# Side-chain replacements in a nanobody against a Flavobacteriaceae lipocalin-like protein

The starting design was a nanobody (VHH) directed at a lipocalin-like domain-containing protein from Flavobacteriaceae.

Target sequence: MKTIKLINILLVVLFTFSCSSDDHCSDSSLPTTLDLLTSGTWYLESVSYDIITACEKETSIDFMADGSAIIKGTDESLDGCVLLEVVNTTYTLVGSTININLIDDNLLGVITYDASLQTLILTENGGGLITFDKIQG

Starting nanobody: EVQLVESGGGLVQPGGSLRLSCAASGRTSSLLRIGWFRQAPGQEREFVALIRLRSGSTDYSDSAKGRFTISRDNAKNTVYLQMNSLKPEDTGVYFCAAKESVILPPSYWGQGTQVTVSS

The predicted pose of the binder on its target:
Amino acid sequence: MKTIKLINILLVVLFTFSCSSDDHCSDSSLPTTLDLLTSGTWYLESVSYDIITACEKETSIDFMADGSAIIKGTDESLDGCVLLEVVNTTYTLVGSTININLIDDNLLGVITYDASLQTLILTENGGGLITFDKIQG
Amino acid sequence: EVQLVESGGGLVQPGGSLRLSCAASGRTSSLLRIGWFRQAPGQEREFVALIRLRSGSTDYSDSAKGRFTISRDNAKNTVYLQMNSLKPEDTGVYFCAAKESVILPPSYWGQGTQVTVSS
């Protein structure tokens, strides 16, 4: 049962052409890592060393092309799911290596993209995985 | 900085109980949650239980549900893991860990306390 359902996810792939034979153009059909980062809000989906609730999956990060980023952290409280923090910060990207500046630390790792799941995966130094998707919650 | 110190581990017979303590000190007001993890020899560290410090809500691994209870004493900055109906497979080093950021992994870890369940 578990393995059969994965086939249906693959069928969402759209067919596109990056260039016609009659036109001179650069190959721009594949998004860059920067294109993916800046493509809108990314929501926390999983952390390899923790259990993430629906409330915590509201946590988001927005990357701007100018190197700025906004992190909105949510967590549960006695009155339900609340916005705990908004962090206005910066990041650098060299190839697929990202460094997100945090107040007391840096989040440094390698960004990969799983097109079948539409998921950004940050692999930290030390091996932790943080994943993000486009689905709020 | 935050420091975490575990205590309460020991040797117990199957079916017995232990209560672990995780004393947090330092800049503890920034913590979002505290959890317990365990590691048996030759195994990866696995999640056991967590408590969210703002809401008081808790989560447990499947192996802990119904037998273990995580709780806290805000006045002492201490989190407890009450372990009942202990089984030999619960044997391992128990670590507490604390998290300040929703995105980052736990930033602070204790040194661990040994729990041994054997007849």

Residues are numbered sequentially along each chain, not by an antibody scheme. All structures were predicted, and all outcomes came from comparing computed interfaces rather than from experiment.

The nanobody sat against an acidic surface. Its Arg33 (CDR1) formed salt bridges with target Asp50 and Glu56, its Arg52 (CDR2) paired with Glu56, and CDR3 lay across target Tyr49, Thr59, Gly73 and Leu102. Each mutant was made from, and compared with, the best design so far, called the reference. All replacements were in the binder.

## Asp59→Ser

This CDR2 replacement was predicted to be tolerated, and the reference stayed. Asp59 had only grazed target Thr53, and serine found no steady partner.

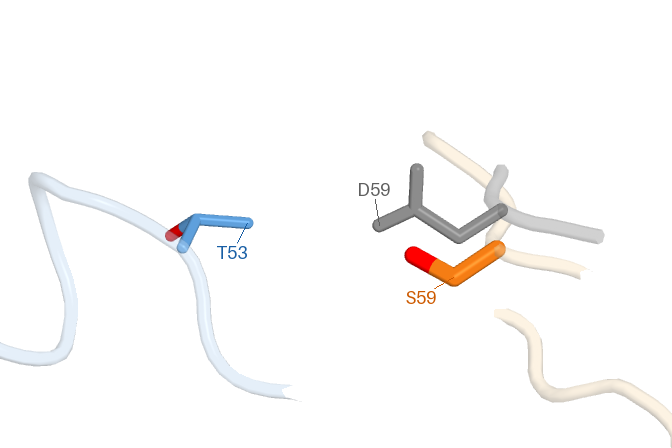
Asp59→Ser near target Thr53, with the old side chain gray, the new one orange and target residues blue. Throughout, dashed lines are the polar contacts of just the one model drawn; the text counts only contacts that most of the models share.

## Arg33→Lys, Arg52→Asn and Val102→Tyr

The mutant ranked worse. It had no reliable pose, so its contacts could not be read. Asparagine could not reproduce Arg52's salt bridge to target Glu56, and tyrosine may have crowded Val102's place against target Thr59 and Gly73, but no single cause was isolated.

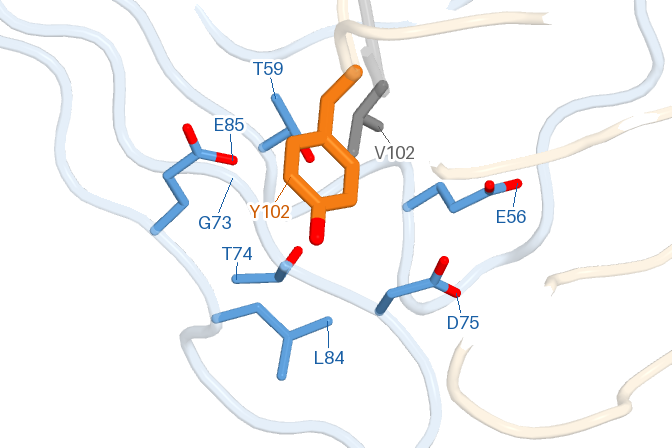
Val102→Tyr with target Thr59, Gly73, Leu84 and Glu85.

## Leu50→Arg and Arg54→Tyr

With these two CDR2 replacements the modelled interaction got stronger, and the mutant became the reference. Leu50 had hardly reached the target, whereas Arg50 formed salt bridges with target Asp50 and Glu56 and hydrogen-bonded to the Ile51 backbone. Tyr54 kept the old packing on target Leu84 and added hydrogen bonds to Asp75 and the Glu76 backbone.

The pose shifted, and binder Arg33 exchanged target Asp50 for Asp75. A cation between two carboxylates and a ring that could both pack and hydrogen-bond each plausibly contributed.

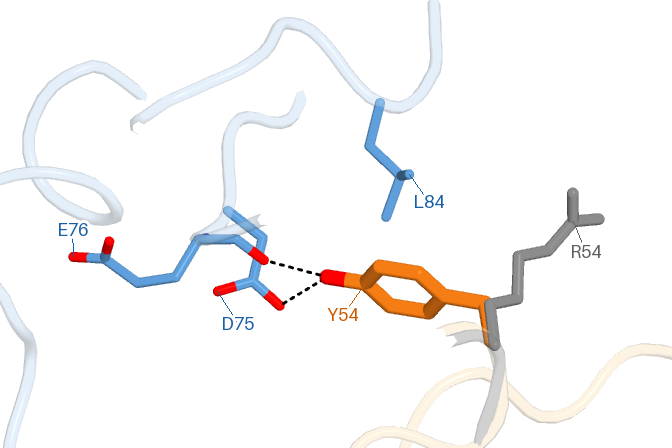
Arg54→Tyr with target Asp75, Glu76 and Leu84, the old binder laid onto the new pose.

## Ser101→Arg and Ile103→Leu

This CDR3 pair scored level with the reference and was not kept. Arg101 turned serine's hydrogen bond with target Glu85 into a salt bridge. Leu103 packed on target Leu44, Thr59, Ile71 and Phe132, where isoleucine had lacked a steady contact. The added contacts left the unchanged ranking unexplained.

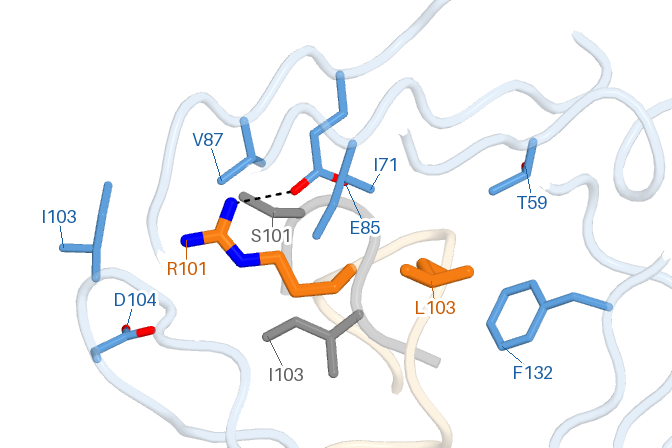
Ile103→Leu and Ser101→Arg with target Thr59, Ile71, Glu85 and Phe132.

## Arg33→Ser and Leu53→Trp

Together these were predicted to be tolerated, though neither was adopted. Ser33 gave up the salt bridges to target Glu56 and Asp75, and binder position 53 had no steady contact before or after. The pose moved, bringing binder Val102 onto target Leu84. Arg33 thus appeared dispensable in this setting.

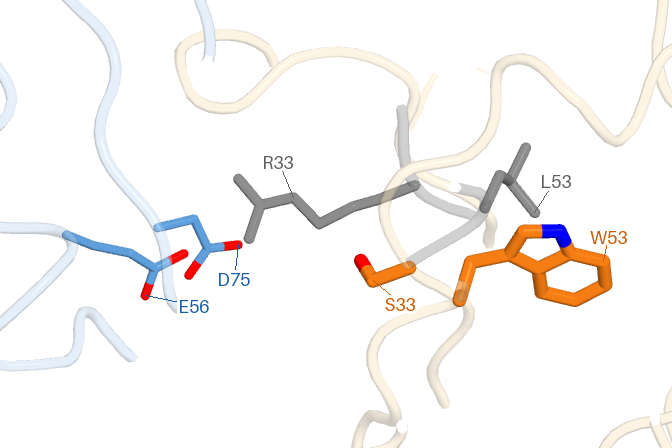
Arg33→Ser and Leu53→Trp with target Glu56 and Asp75.

## Ile103→Val and Ser107→Asp

The ranking hardly moved, so the reference stood. Val103 picked up packing on target Ile71, while Asp107 lost serine's glancing contact with target Asp105. Position 103 seemed to accept several aliphatic shapes.

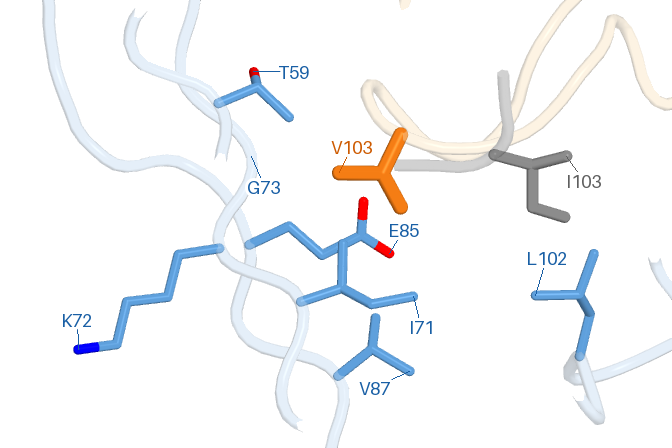
Ile103→Val with target Thr59, Ile71 and Val87.

## Arg52→Gln and Glu100→Asp

The mutant scored far below the reference. No dependable pose emerged. Arg52 had packed on target Asp75 and Glu76 and formed a salt bridge with Asp75, which neutral glutamine could not do. Asp100 retained a negative charge that had sat close to target Asp104. Losing the arginine was the likelier cause, though it was not tested alone.

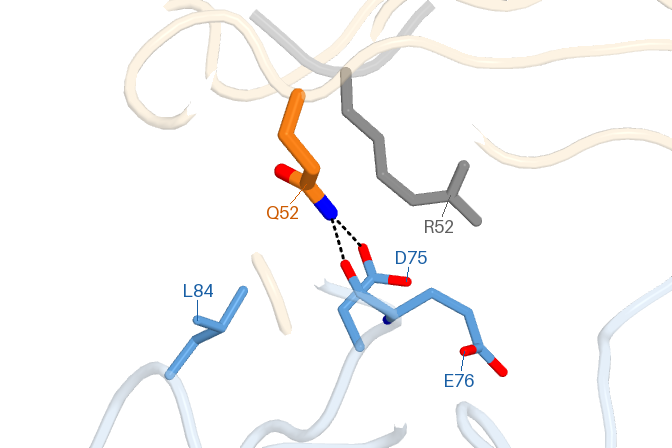
Arg52→Gln with target Asp75, Glu76 and Leu84.

## Ser101→Arg, Leu104→Arg and Ser107→Leu

These CDR3 replacements were predicted to be damaging. The complex could not be placed with confidence. Arg101 had been tolerated earlier, which cast suspicion on the other two or on the combination. Leu104 had lain at the edge of target Leu107 and Ile130, probably poor neighbours for a long, charged side chain.

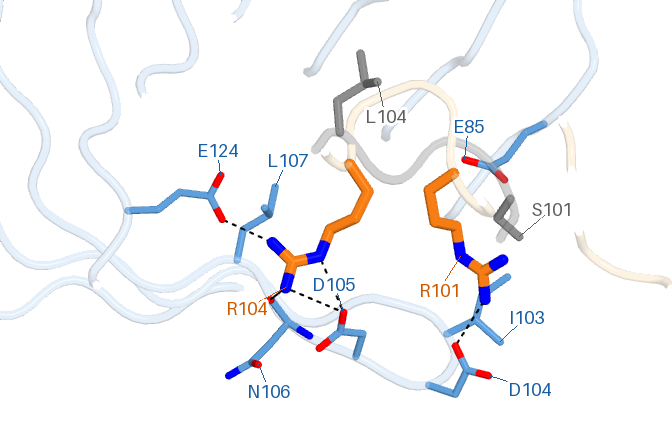
Leu104→Arg and Ser101→Arg with target Glu85, Asp105, Leu107 and Glu124.

## Ser101→Asp and Leu104→Gly

The mutant ranked better and took over as the reference. Asp101 traded the hydrogen bond to target Glu85 for packing on Leu102, despite coming close to the like-charged Asp105. Gly104, like leucine, only brushed target Leu107 and Ile130. Binder Val102 gained packing on target Glu85, and binder Ile103 on Phe132. Glycine may have let the loop settle, but its share could not be separated from aspartate's.

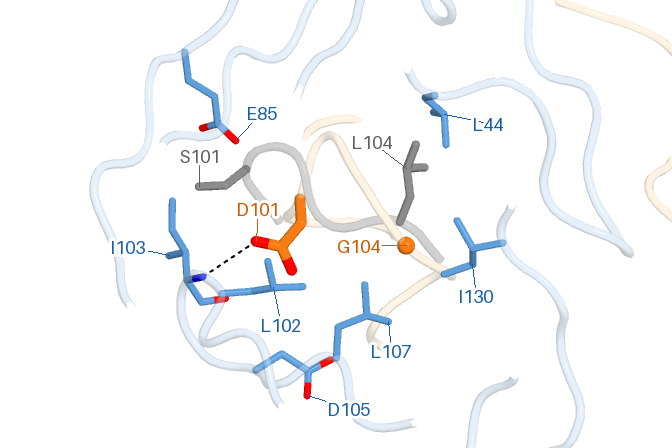
Ser101→Asp and Leu104→Gly with target Glu85, Leu102, Asp105, Leu107 and Ile130.

## Arg33→Val and Arg52→Ser

Here the modelled interaction got much weaker. The pose became uncertain once both arginines were gone, and neither new residue could supply their salt bridges to target Glu56, Asp75 and Glu76. Since Ser33 had been tolerated, the result again pointed toward Arg52.

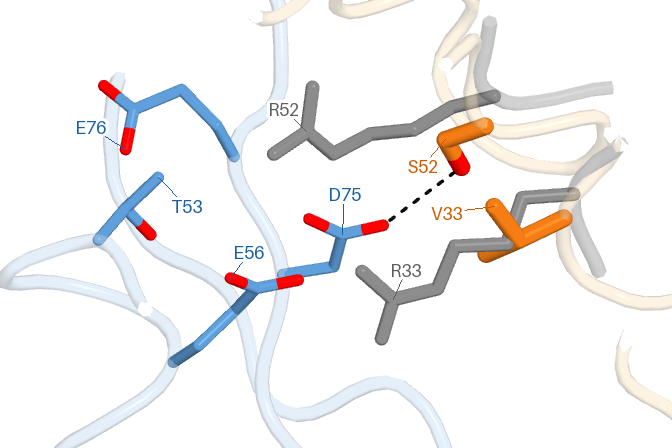
Arg52→Ser and Arg33→Val with target Glu56, Asp75 and Glu76.

## Arg33→Gln, Asp59→Arg and Ser107→Gly

This combination ranked far worse. It yielded no trustworthy pose. Gln33 removed a cation that had paired with target Glu56 and Asp75, and Gly107 replaced a marginal contact. Arg59 might have relieved Asp59's repulsion with target Glu56, but might also have crowded the neighbouring binder arginines. The cause remained unresolved.

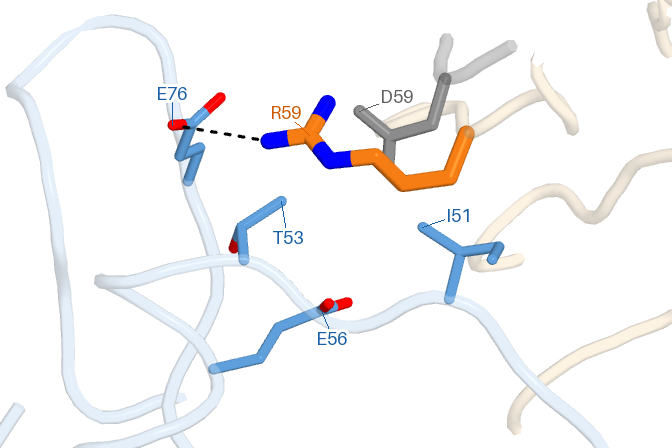
Asp59→Arg with target Ile51, Thr53, Glu56 and Glu76.

## Glu100→Arg

This single CDR3 replacement was predicted to be highly advantageous and was carried forward. Glu100 had faced the like charge of target Asp104. Arg100 instead packed on target Ile103 and Asp104 and formed a salt bridge with Glu85. Next door, binder Asp101 gained a hydrogen bond to the target Asp104 backbone and no longer sat close to the Asp105 charge. Reversing one charge apparently turned repulsion into attraction and seated the loop better.

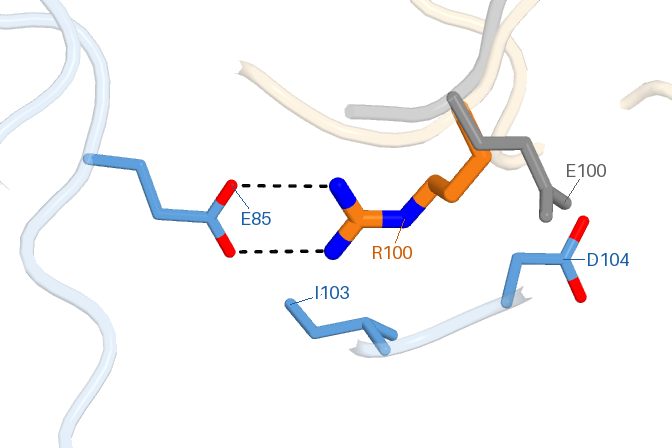
Glu100→Arg with target Glu85, Ile103 and Asp104.

## Asp59→Ser and Val102→Ile

The pair scored below the reference and was dropped. Ser59 removed the like charge near target Glu56 but only skimmed Thr53. Ile102 kept valine's contact with target Gly73 while moving from Glu85 to Leu84. Framework Phe37 and Arg45 lost their packing on target Tyr49, so a small displacement of the binder may have been responsible.

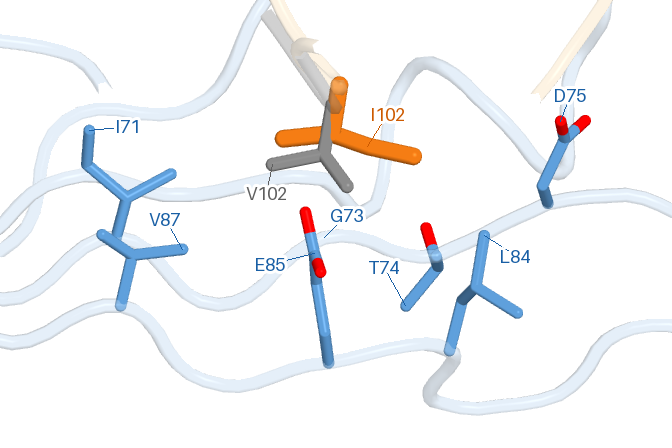
Val102→Ile with target Gly73, Leu84 and Glu85.

## Asp101→Gln and Pro105→Phe

The modelled interaction stayed about as strong, and the reference was retained. Phe105 extended proline's packing on target Glu124 and Ile130 to Val47, Tyr49, Leu107 and others. Gln101 kept only one of aspartate's backbone partners, target Ile103, losing Asp104 and Asp105. Gain and loss may have cancelled.

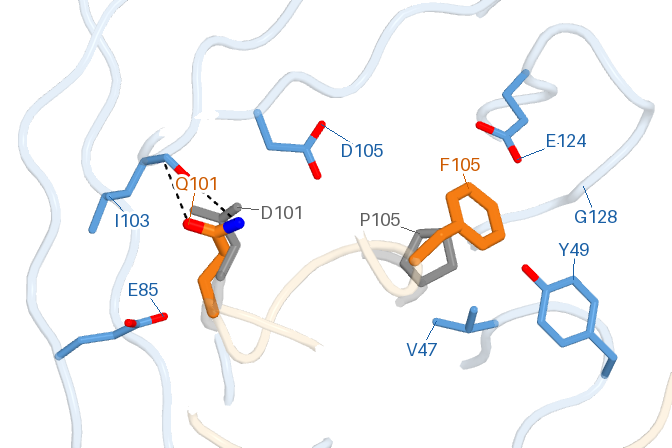
Pro105→Phe and Asp101→Gln with target Val47, Tyr49, Ile103, Asp105 and Glu124.

## Arg50→Leu, Arg100→Glu and Asp101→Ser

Restoring these three starting residues was predicted to be severely damaging. Leu50 lost the salt bridges to target Asp50 and Glu56, Glu100 again faced target Asp104, and Ser101 lost the backbone hydrogen bonds. Binder Arg33 and Arg52 picked up salt bridges to Asp50 and Glu56, evidently without compensating.

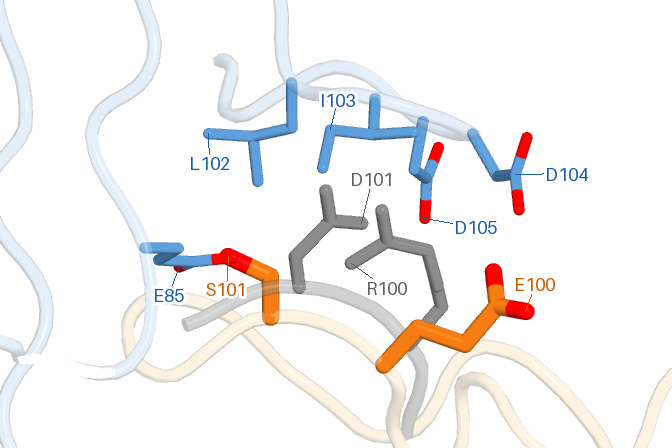
Asp101→Ser and Arg100→Glu with target Glu85, Leu102, Ile103, Asp104 and Asp105.

## Arg33→Lys, Asp59→Ser and Val102→His

The mutant scored above the reference and replaced it. Lys33 paired with target Asp50 and Glu56, where arginine had used Glu56 and Asp75. Ser59 shed the repulsion with Glu56 and hydrogen-bonded to the target Ile51 backbone. His102 preserved valine's packing on target Gly73 and Glu85 and added a hydrogen bond to Glu85.

Lys33 and Ser59 had each appeared in lower-ranking mutants, and Ser59 alone had been neutral. Histidine was therefore an attractive explanation, but the gain could be assigned only to the set.

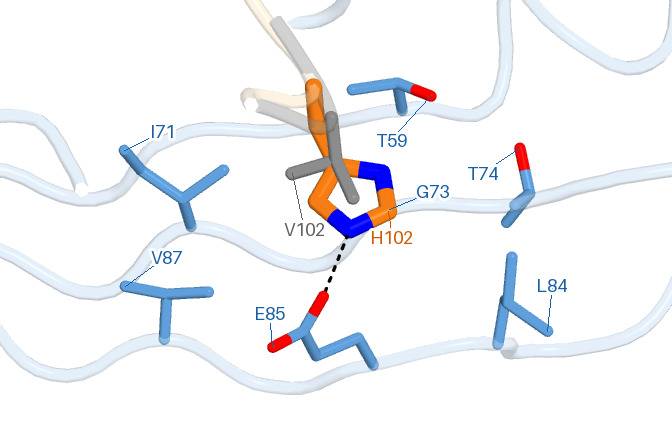
Val102→His with target Thr59, Gly73, Leu84 and Glu85.

## Arg27→Met and Ser57→Thr

This mutant ranked alongside the reference and was set aside. Met27 in CDR1 lost a salt bridge to target Asp104, while Thr57 in CDR2 turned a faint contact with target Glu76 into packing. Either both mattered little or they offset each other.

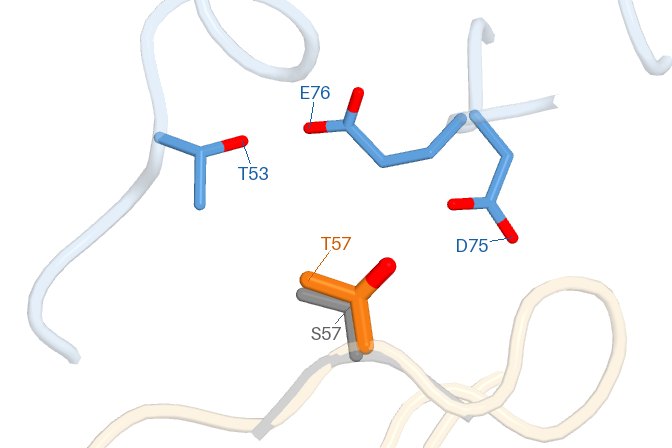
Ser57→Thr with target Thr53, Asp75 and Glu76.

## Tyr54→Arg, His102→Val and Gly104→Leu

These three reversions ranked far worse. No convincing pose remained. The reference had packed Tyr54 on target Asp75 and Leu84, and had hydrogen bonds from His102 to target Glu85 and from the Gly104 backbone to target Tyr49. The result supported the three residues as a group.

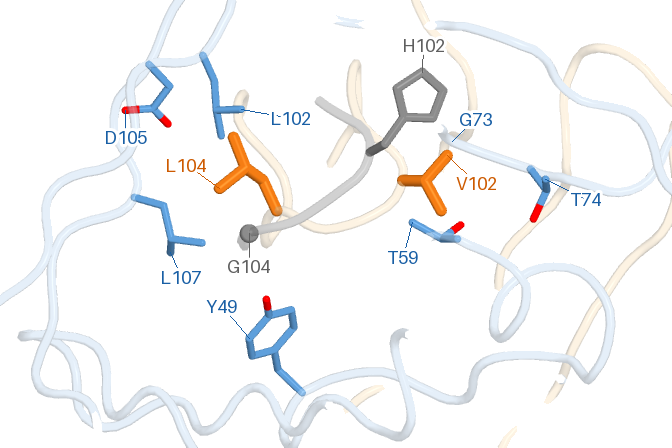
His102→Val and Gly104→Leu with target Tyr49, Gly73, Leu102 and Leu107.

## The final design and the target's preferences

The best design carried Arg33→Lys, Leu50→Arg, Arg54→Tyr, Asp59→Ser, Glu100→Arg, Ser101→Asp, Val102→His and Leu104→Gly. It ranked far better than the start, with a confidently predicted interface.

Final nanobody: EVQLVESGGGLVQPGGSLRLSCAASGRTSSLLKIGWFRQAPGQEREFVARIRLYSGSTSYSDSAKGRFTISRDNAKNTVYLQMNSLKPEDTGVYFCAAKRDHIGPPSYWGQGTQVTVSS

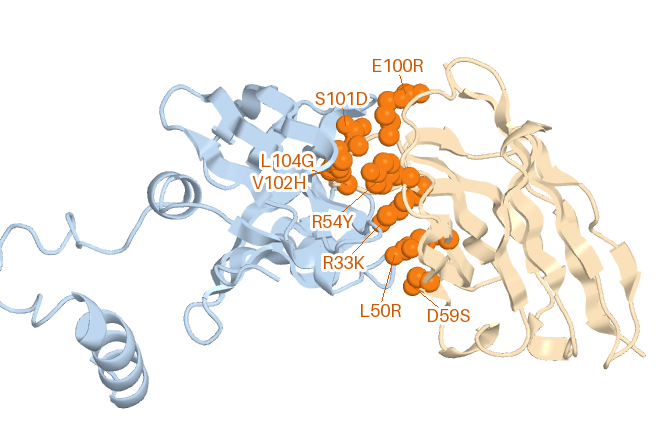
The final complex, with the target pale blue, the binder pale orange and side chains that differ from the start as orange spheres.

The predictions favored cations facing the target's acidic groups: binder Arg50 and Lys33 at Asp50 and Glu56, Arg52 at Glu56 and Asp75, and Arg100, the one isolated gain, beside Asp104. Around these they favored Tyr54 against target Asp75 and Leu84, a small neutral residue at binder position 59, and framework Phe37 and Phe47 against target Tyr49. In CDR3, the preferred combination was Asp101 hydrogen-bonding to the target backbone, His102 at target Glu85, an aliphatic residue at 103 near target Ile71, and glycine at 104.

The predictions argued against an acid at binder position 100 and, less directly, against bulk at 104 or removing Arg52, whose loss always accompanied an uncertain pose. Adding positive charge indiscriminately was not favored either, since mutants containing Arg59 or Arg104 ranked worse.